The starting design is a 93-residue minibinder against RuvC, the crossover junction endodeoxyribonuclease of Candidatus Acetothermia bacterium. All structures and outcomes here are computed, and none is measured.

Target: MRVLGVDPGLAACGYGVVEESGEGLRPLACGTVRTSSQAPLPSRLGKIYRELHRVVEEYEPDAVAVEEVYLARNAPSAMLTAQVVGVIKLLAEGRALKSYAPREIKKWITGSGSAPKDQMLRMMEHLLSTQDLASDHAADALAVAVCALFDEGR

Starting design: GLEVSAKRVKNSSGKKLVLLLVDLDEDSGFRIFVDEEGKMDVIKGNDDDEKITDEPIKVGKRLAKYIRKNYPNGVPSSKEADELYKKFAKEEQ

Predicted structure:
Amino acid sequence: MRVLGVDPGLAACGYGVVEESGEGLRPLACGTVRTSSQAPLPSRLGKIYRELHRVVEEYEPDAVAVEEVYLARNAPSAMLTAQVVGVIKLLAEGRALKSYAPREIKKWITGSGSAPKDQMLRMMEHLLSTQDLASDHAADALAVAVCALFDEGR
Amino acid sequence: GLEVSAKRVKNSSGKKLVLLLVDLDEDSGFRIFVDEEGKMDVIKGNDDDEKITDEPIKVGKRLAKYIRKNYPNGVPSSKEADELYKKFAKEEQ
């Protein structure tokens, strides 16, 4: 089973592709789509769509997993991130779509829903080489993908 | 209750690991890695309690020794690792 995980954000959108097979868990790709605050919103969303669509076409994931957006704080920023999530959900058409709260991701990765950042980082360092942890956004996206694989395999 | 499962992981540098997923209850647990050399790393918070977790650490150490002796250039598959863990855990009872 292969999952595209996404850490949504308008300025920086993390993505990671992880495969589970008889050979175990294997990270296949990760990166960050960055957009300029000087660019119009349609151009920023379009860039995120095109770059993630290319990842979907190359890796053909069975599922798309995304971190949930909550509107409890900073409503304008959350509304922009929700638009990015909408673009990501469009990419999931014809595939399984999974959404996770930050607490759920921590629980699946570390076993503890309240795990501190350094415990999450230690887990992801074991799962990925130090070269693949060049961006926090890419690491967060890979954690979403791994969470979805652990959820499916339980 | 205590639940443990095992998965094989291959990272982007090609290093192979066994991951033990130790779940104590709905909100608590930890993770153990065992590498190709039989080295074990337990990843838990300071508040993760030693008084409940002794079995997975003991079984994990036994699994690590077994991997070192029997898998000279790798680690077991996820299915094999899970079966070995369960076998060793049963023998520890």

The binder's first strand pairs with the target backbone at Leu25, and its second rests against target Phe150. Its third and fourth strands cover the target helix bearing Arg122, Met123 and His126, and the third also meets the target segment from Lys107 to Gly111.

Round 1 makes R31K in the third strand. Binder Arg31 hydrogen-bonds to the backbone of target Lys107, Trp108 and Ile109 and lies against Ile109, Thr110 and Met123. Predicted affinity falls sharply, and the variant cannot be placed reliably. Lysine keeps the charge but probably cannot bridge several carbonyls as a guanidinium group can.

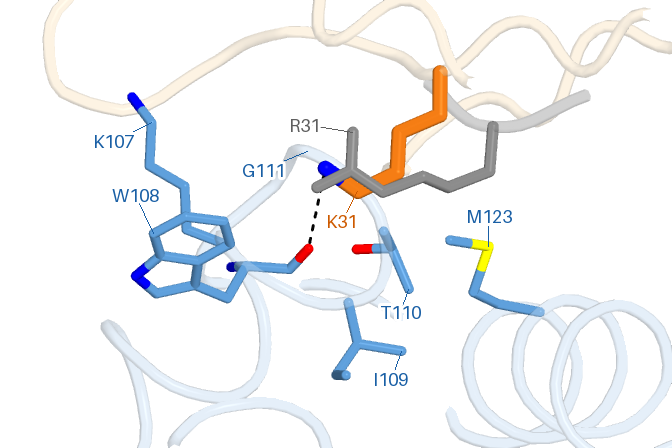
R31K near target Lys107 to Gly111 and Met123, with the old side chain gray, the new one orange and target residues blue. Each close-up shows one of several predicted models, with close polar atoms joined by dashes; the discussion ignores those that don't recur across predictions.

Round 2 tries I43Y in the fourth strand, where isoleucine sits against target Arg122 and Met123. The variant is predicted to bind much worse. Tyrosine keeps Met123 and hydrogen-bonds to target His126 but leaves Arg122, while binder Arg8 loses its strand pairing. The ring may be too bulky here.

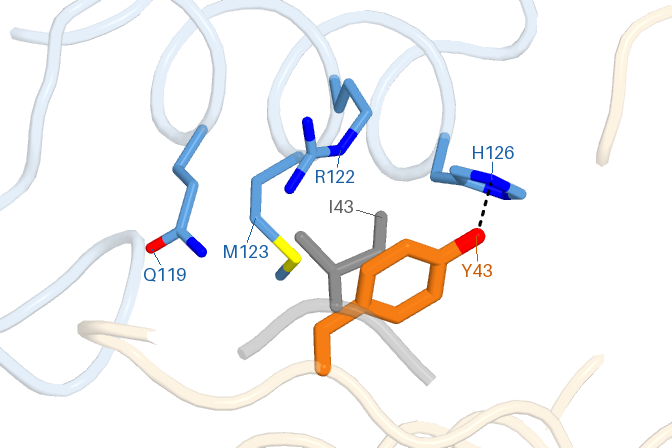
I43Y beside target Gln119, Arg122, Met123 and His126.

Round 3 combines S12K, L24K and E26D. In the binder's loops, Ser12 hydrogen-bonds to target Ser129 and Asp132, and Glu26 grazes target Lys107; second-strand Leu24 has no steady partner. The set comes out far behind in the prediction. The pose shifts, Lys12 loses the serine's bonds, and the backbones at 24 and 26 bond to target Lys107. The loss at 12 may matter, but no mutation is tested alone.

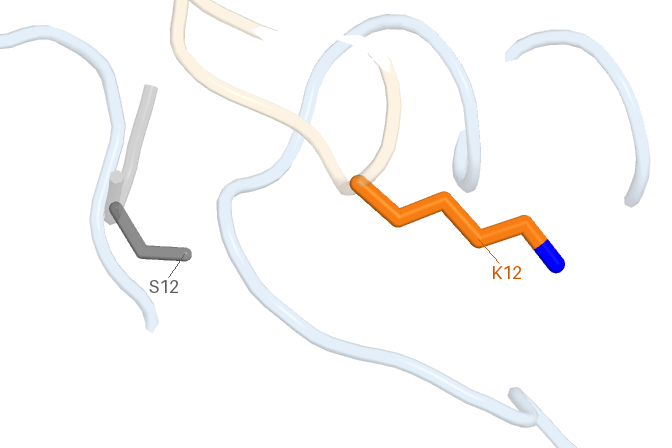
S12K, with the old binder laid onto the new pose and no target residue near enough to draw.

Round 4 brings S5M, K10I and E50P. Binder Lys10 pairs with the backbone of target Leu25, while Ser5, also in the first strand, and loop residue Glu50 make no lasting contact. Predicted binding is improved, and this variant becomes the current lead. Ile10 keeps the pairing and adds packing against target Glu23 and Arg26, Met5 brushes target Gly153 and Arg154, and Pro50 stays off the interface. A β-branched residue plausibly suits the strand, though the credit cannot be divided.

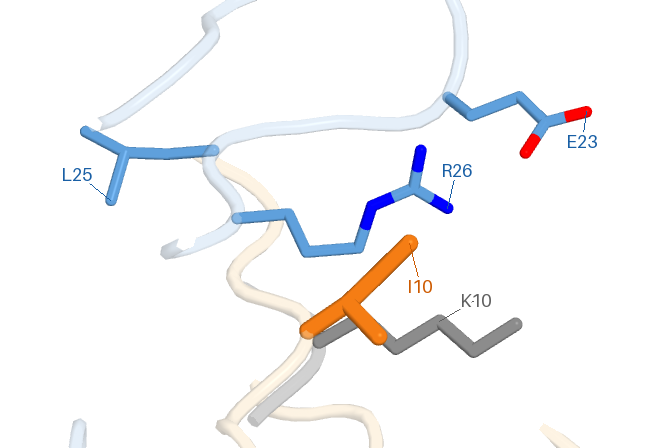
K10I beside target Glu23, Leu25 and Arg26.

Round 5 applies R8Y, N11I and N46S to that lead. Binder Arg8 bonds to the backbone of target Glu23 and Leu25. Binder Asn11 only skims target Pro27, His126 and Leu127, as Asn46 does target Ser112 and Ser114. Predicted binding is greatly reduced. Neither Tyr8 nor Ile11 holds a contact, and Ser46 merely grazes Ser112, suggesting that the first strand has loosened its hold.

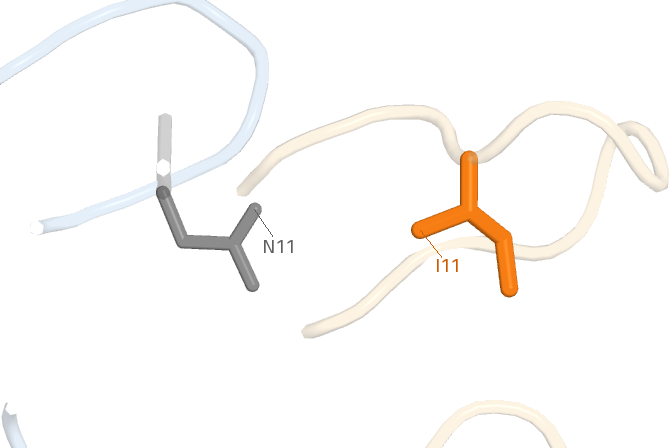
N11I, with the old binder laid onto the new pose and no target residue within drawing range.

Round 6 tests N46T, at the loop asparagine that lightly meets target Ser112 and Ser114. Predicted binding is essentially unchanged, so the current lead stays. Thr46 has no stable contact, and binder Ser12 gains a bond to target Asp132. Position 46 seems to contribute little.

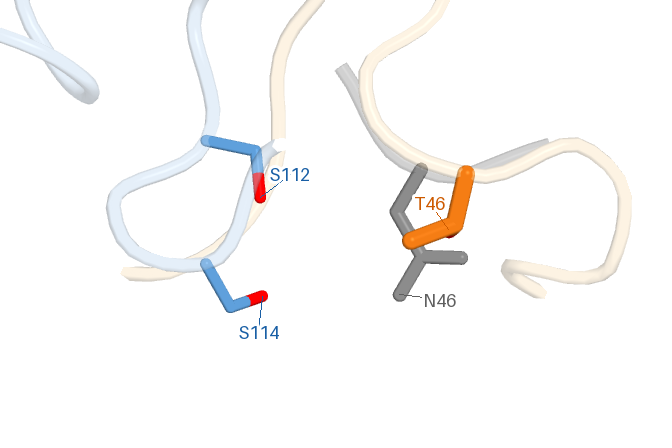
N46T near target Ser112 and Ser114.

Round 7 groups K7A, D23K and D27G. Binder Lys7 forms a salt bridge with target Glu20 and leans on Phe150; both aspartates brush target Gly111, and Asp27 also target Arg103. Predicted affinity falls. In a shifted pose, Ala7 and Lys23 hold no contacts, while the Gly27 backbone bonds to target Ser112. Losing the lysine's bridge and packing is one possible cause.

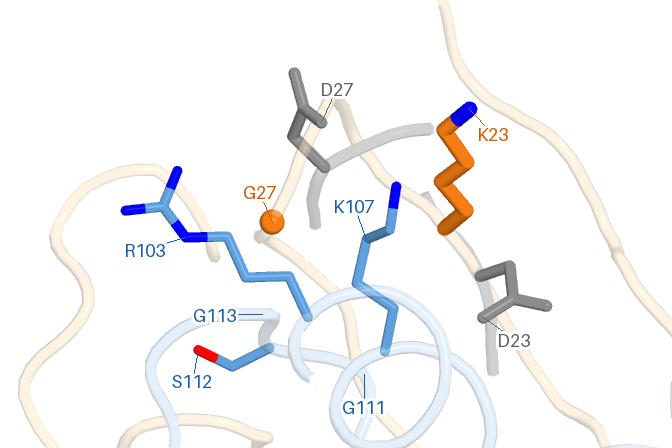
D27G and D23K near target Arg103, Lys107 and Gly111 to Gly113.

Round 8 makes K7N, D27T and I43P. Binder Lys7 and Asp27 start with those same partners, and Ile43 lies against target Gln119, Arg122 and Met123. The prediction puts this variant far behind. Asn7 keeps target Phe150 without the salt bridge, Thr27 touches little, and Pro43 retains target Arg122 and Met123. Proline lacks an amide hydrogen and may distort the strand, although the lost charge could also contribute.

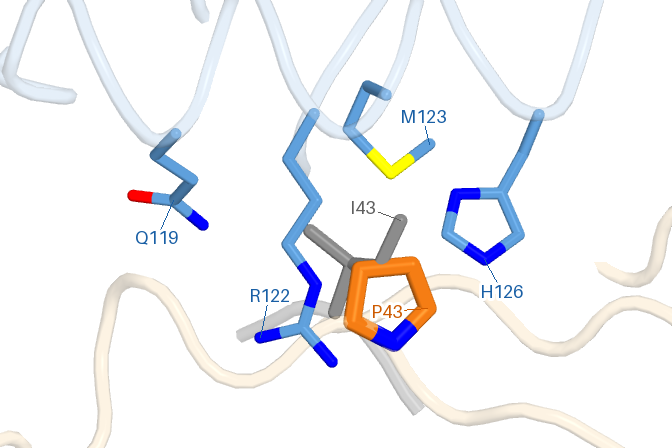
I43P beside target Gln119, Arg122, Met123 and His126.

Round 9 introduces V9D, F33S and G45M. Binder Val9 contacts target Leu127, Phe33 covers target Met123 and His126, and loop residue Gly45 skims target Thr110, Ser112, Ala115, Pro116 and Gln119. Predicted affinity drops steeply, with no dependable pose. Stripping hydrophobic cover and crowding the glycine's site could each be responsible.

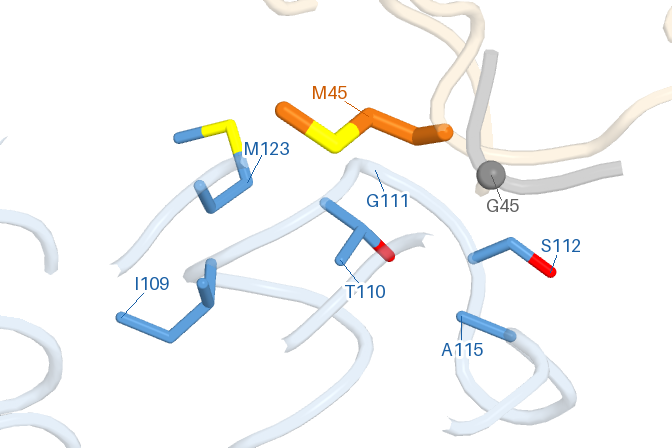
G45M laid onto the earlier pose, near target Ile109 to Ser112, Ala115 and Met123.

Round 10 makes F33K alone, replacing the third-strand ring over target Met123 and His126. Binding is predicted to be far worse, and no trustworthy pose emerges. A flexible, charged side chain is probably poor cover for this largely nonpolar patch.

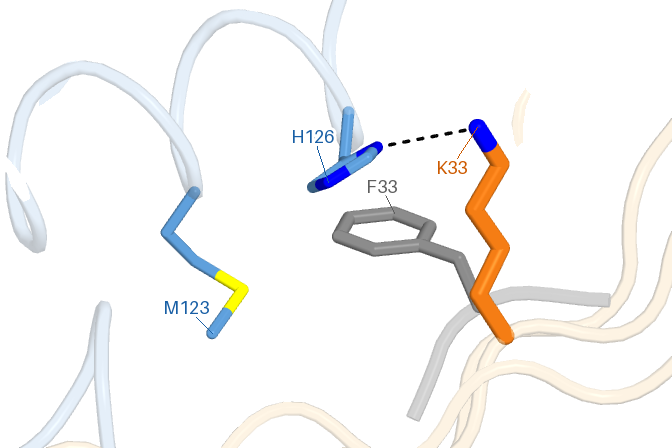
F33K beside target Met123 and His126.

Round 11 tries D41Q in the fourth strand. The aspartate forms a salt bridge with target Arg122 and both hydrogen-bonds to and rests on His126. Predicted binding is severely reduced, leaving the placement uncertain. Glutamine is neutral and longer, so it likely misses both the charge and the spacing this pair favors.

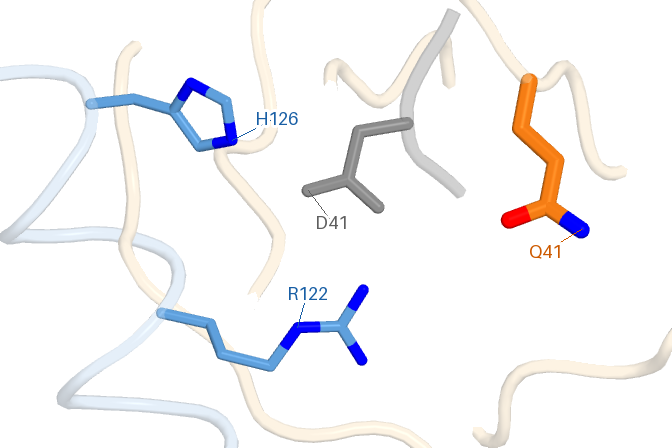
D41Q laid onto the earlier pose, beside target Arg122 and His126.

Round 12 tests D47P, at a loop aspartate that just reaches target Gln119. The variant comes out ahead in the prediction and becomes the current lead. Pro47 settles against target Pro116 and Gln119, and binder Met5 now engages target Phe150 and Gly153. Proline may stiffen the loop while supplying a compact nonpolar surface.

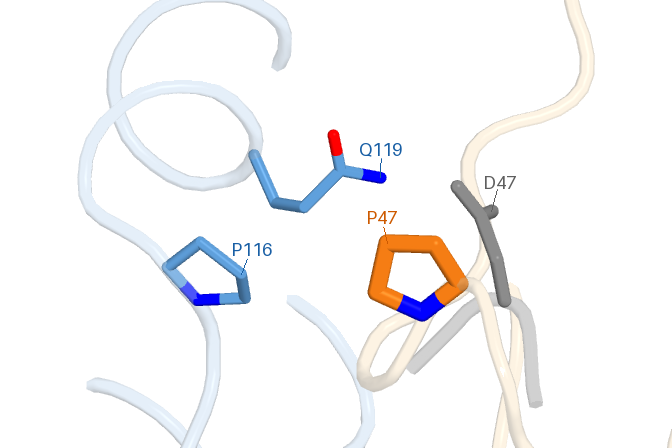
D47P beside target Pro116 and Gln119.

Round 13 makes I43S, where isoleucine still meets target Gln119, Arg122 and Met123. Predicted affinity falls a long way. Serine makes only glancing contact with these residues. Taken with tyrosine and proline, this suggests that the site needs a medium-sized hydrophobic residue suited to a strand.

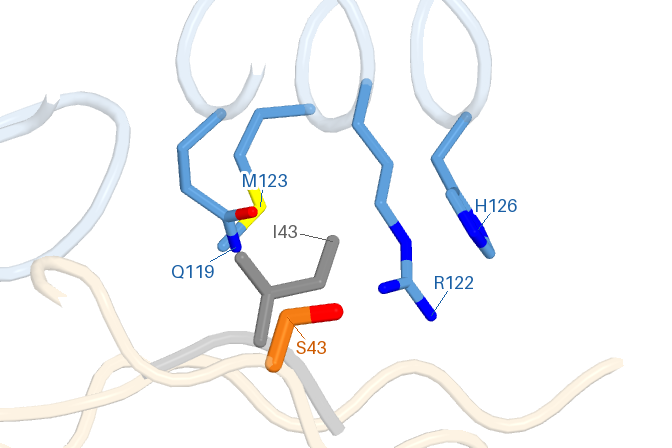
I43S beside target Gln119, Arg122, Met123 and His126.

Round 14 combines M5L, S12K and E26D. Binder Met5 lies on target Phe150 and Gly153. Ser12 touches target Leu128 and bonds to Ser129 and Asp132, while binder Glu26 holds target Lys107 by a salt bridge and a backbone hydrogen bond. The variant is predicted to bind far worse. With no credible pose, contacts cannot explain why; S12K and E26D, shared with round 3, are suspects that remain unseparated.

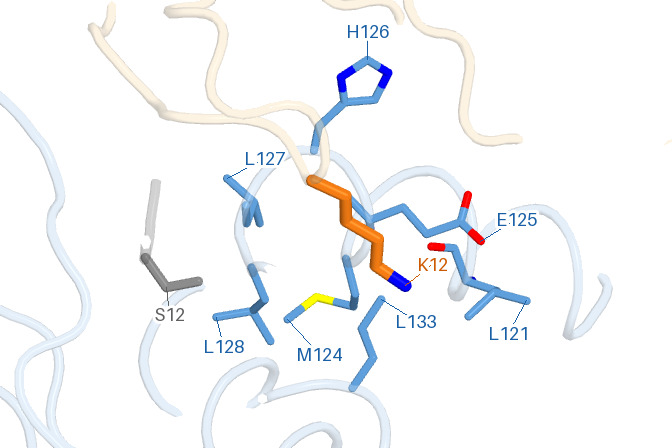
S12K laid onto the earlier pose, near target Leu121, Met124 to Leu128 and Leu133.

Round 15 tries F33N, at the ring that now spans target Met123, His126 and Leu127. Predicted binding is heavily reduced. Asparagine keeps only His126, and binder Leu17 and Leu19 lose their packing on target His126 and Phe150. Like serine and lysine, it presumably lacks the broad nonpolar face needed here.

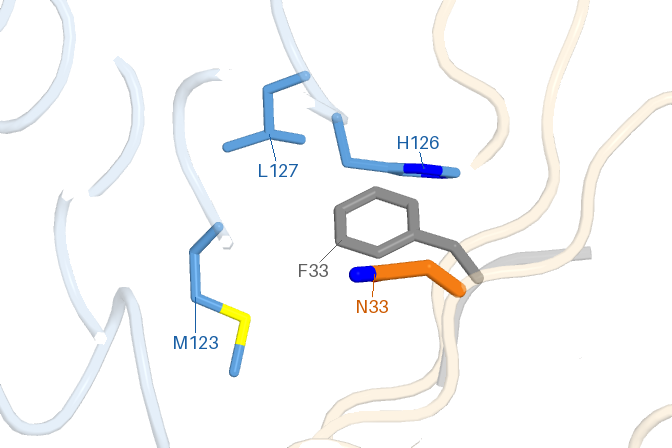
F33N beside target Met123, His126 and Leu127.

The best design is the round 12 lead, which carries S5M, K10I, D47P and E50P. It is predicted to bind far better than the start, with a confidently modelled interface.

Final design: GLEVMAKRVINSSGKKLVLLLVDLDEDSGFRIFVDEEGKMDVIKGNPDDPKITDEPIKVGKRLAKYIRKNYPNGVPSSKEADELYKKFAKEEQ

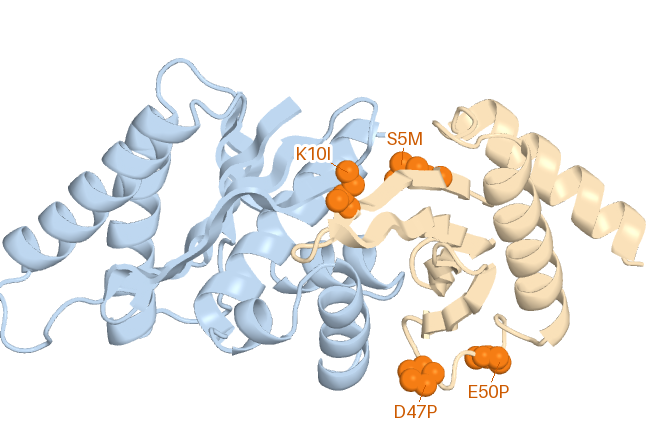
The final complex, with the target pale blue, the binder pale orange and side chains that differ from the start as orange spheres.

The predictions favor a binder built around four positions, each supported by single mutations: arginine at 31 for the target backbone from Lys107 to Ile109, phenylalanine at 33 over target Met123, His126 and Leu127, aspartate at 41 for target Arg122 and His126, and isoleucine at 43 against the same helix. They also favor proline at loop position 47, beside target Pro116.

Less certainly, since these were changed in groups, they favor a first strand paired with target Leu25 and bearing Met5, Lys7, Arg8, Val9 and Ile10, followed by a small hydrogen-bonding residue at 12. They argue against lysine at 31, polar residues at 33, glutamine at 41, bulky or small polar residues at 43, and S12K together with E26D.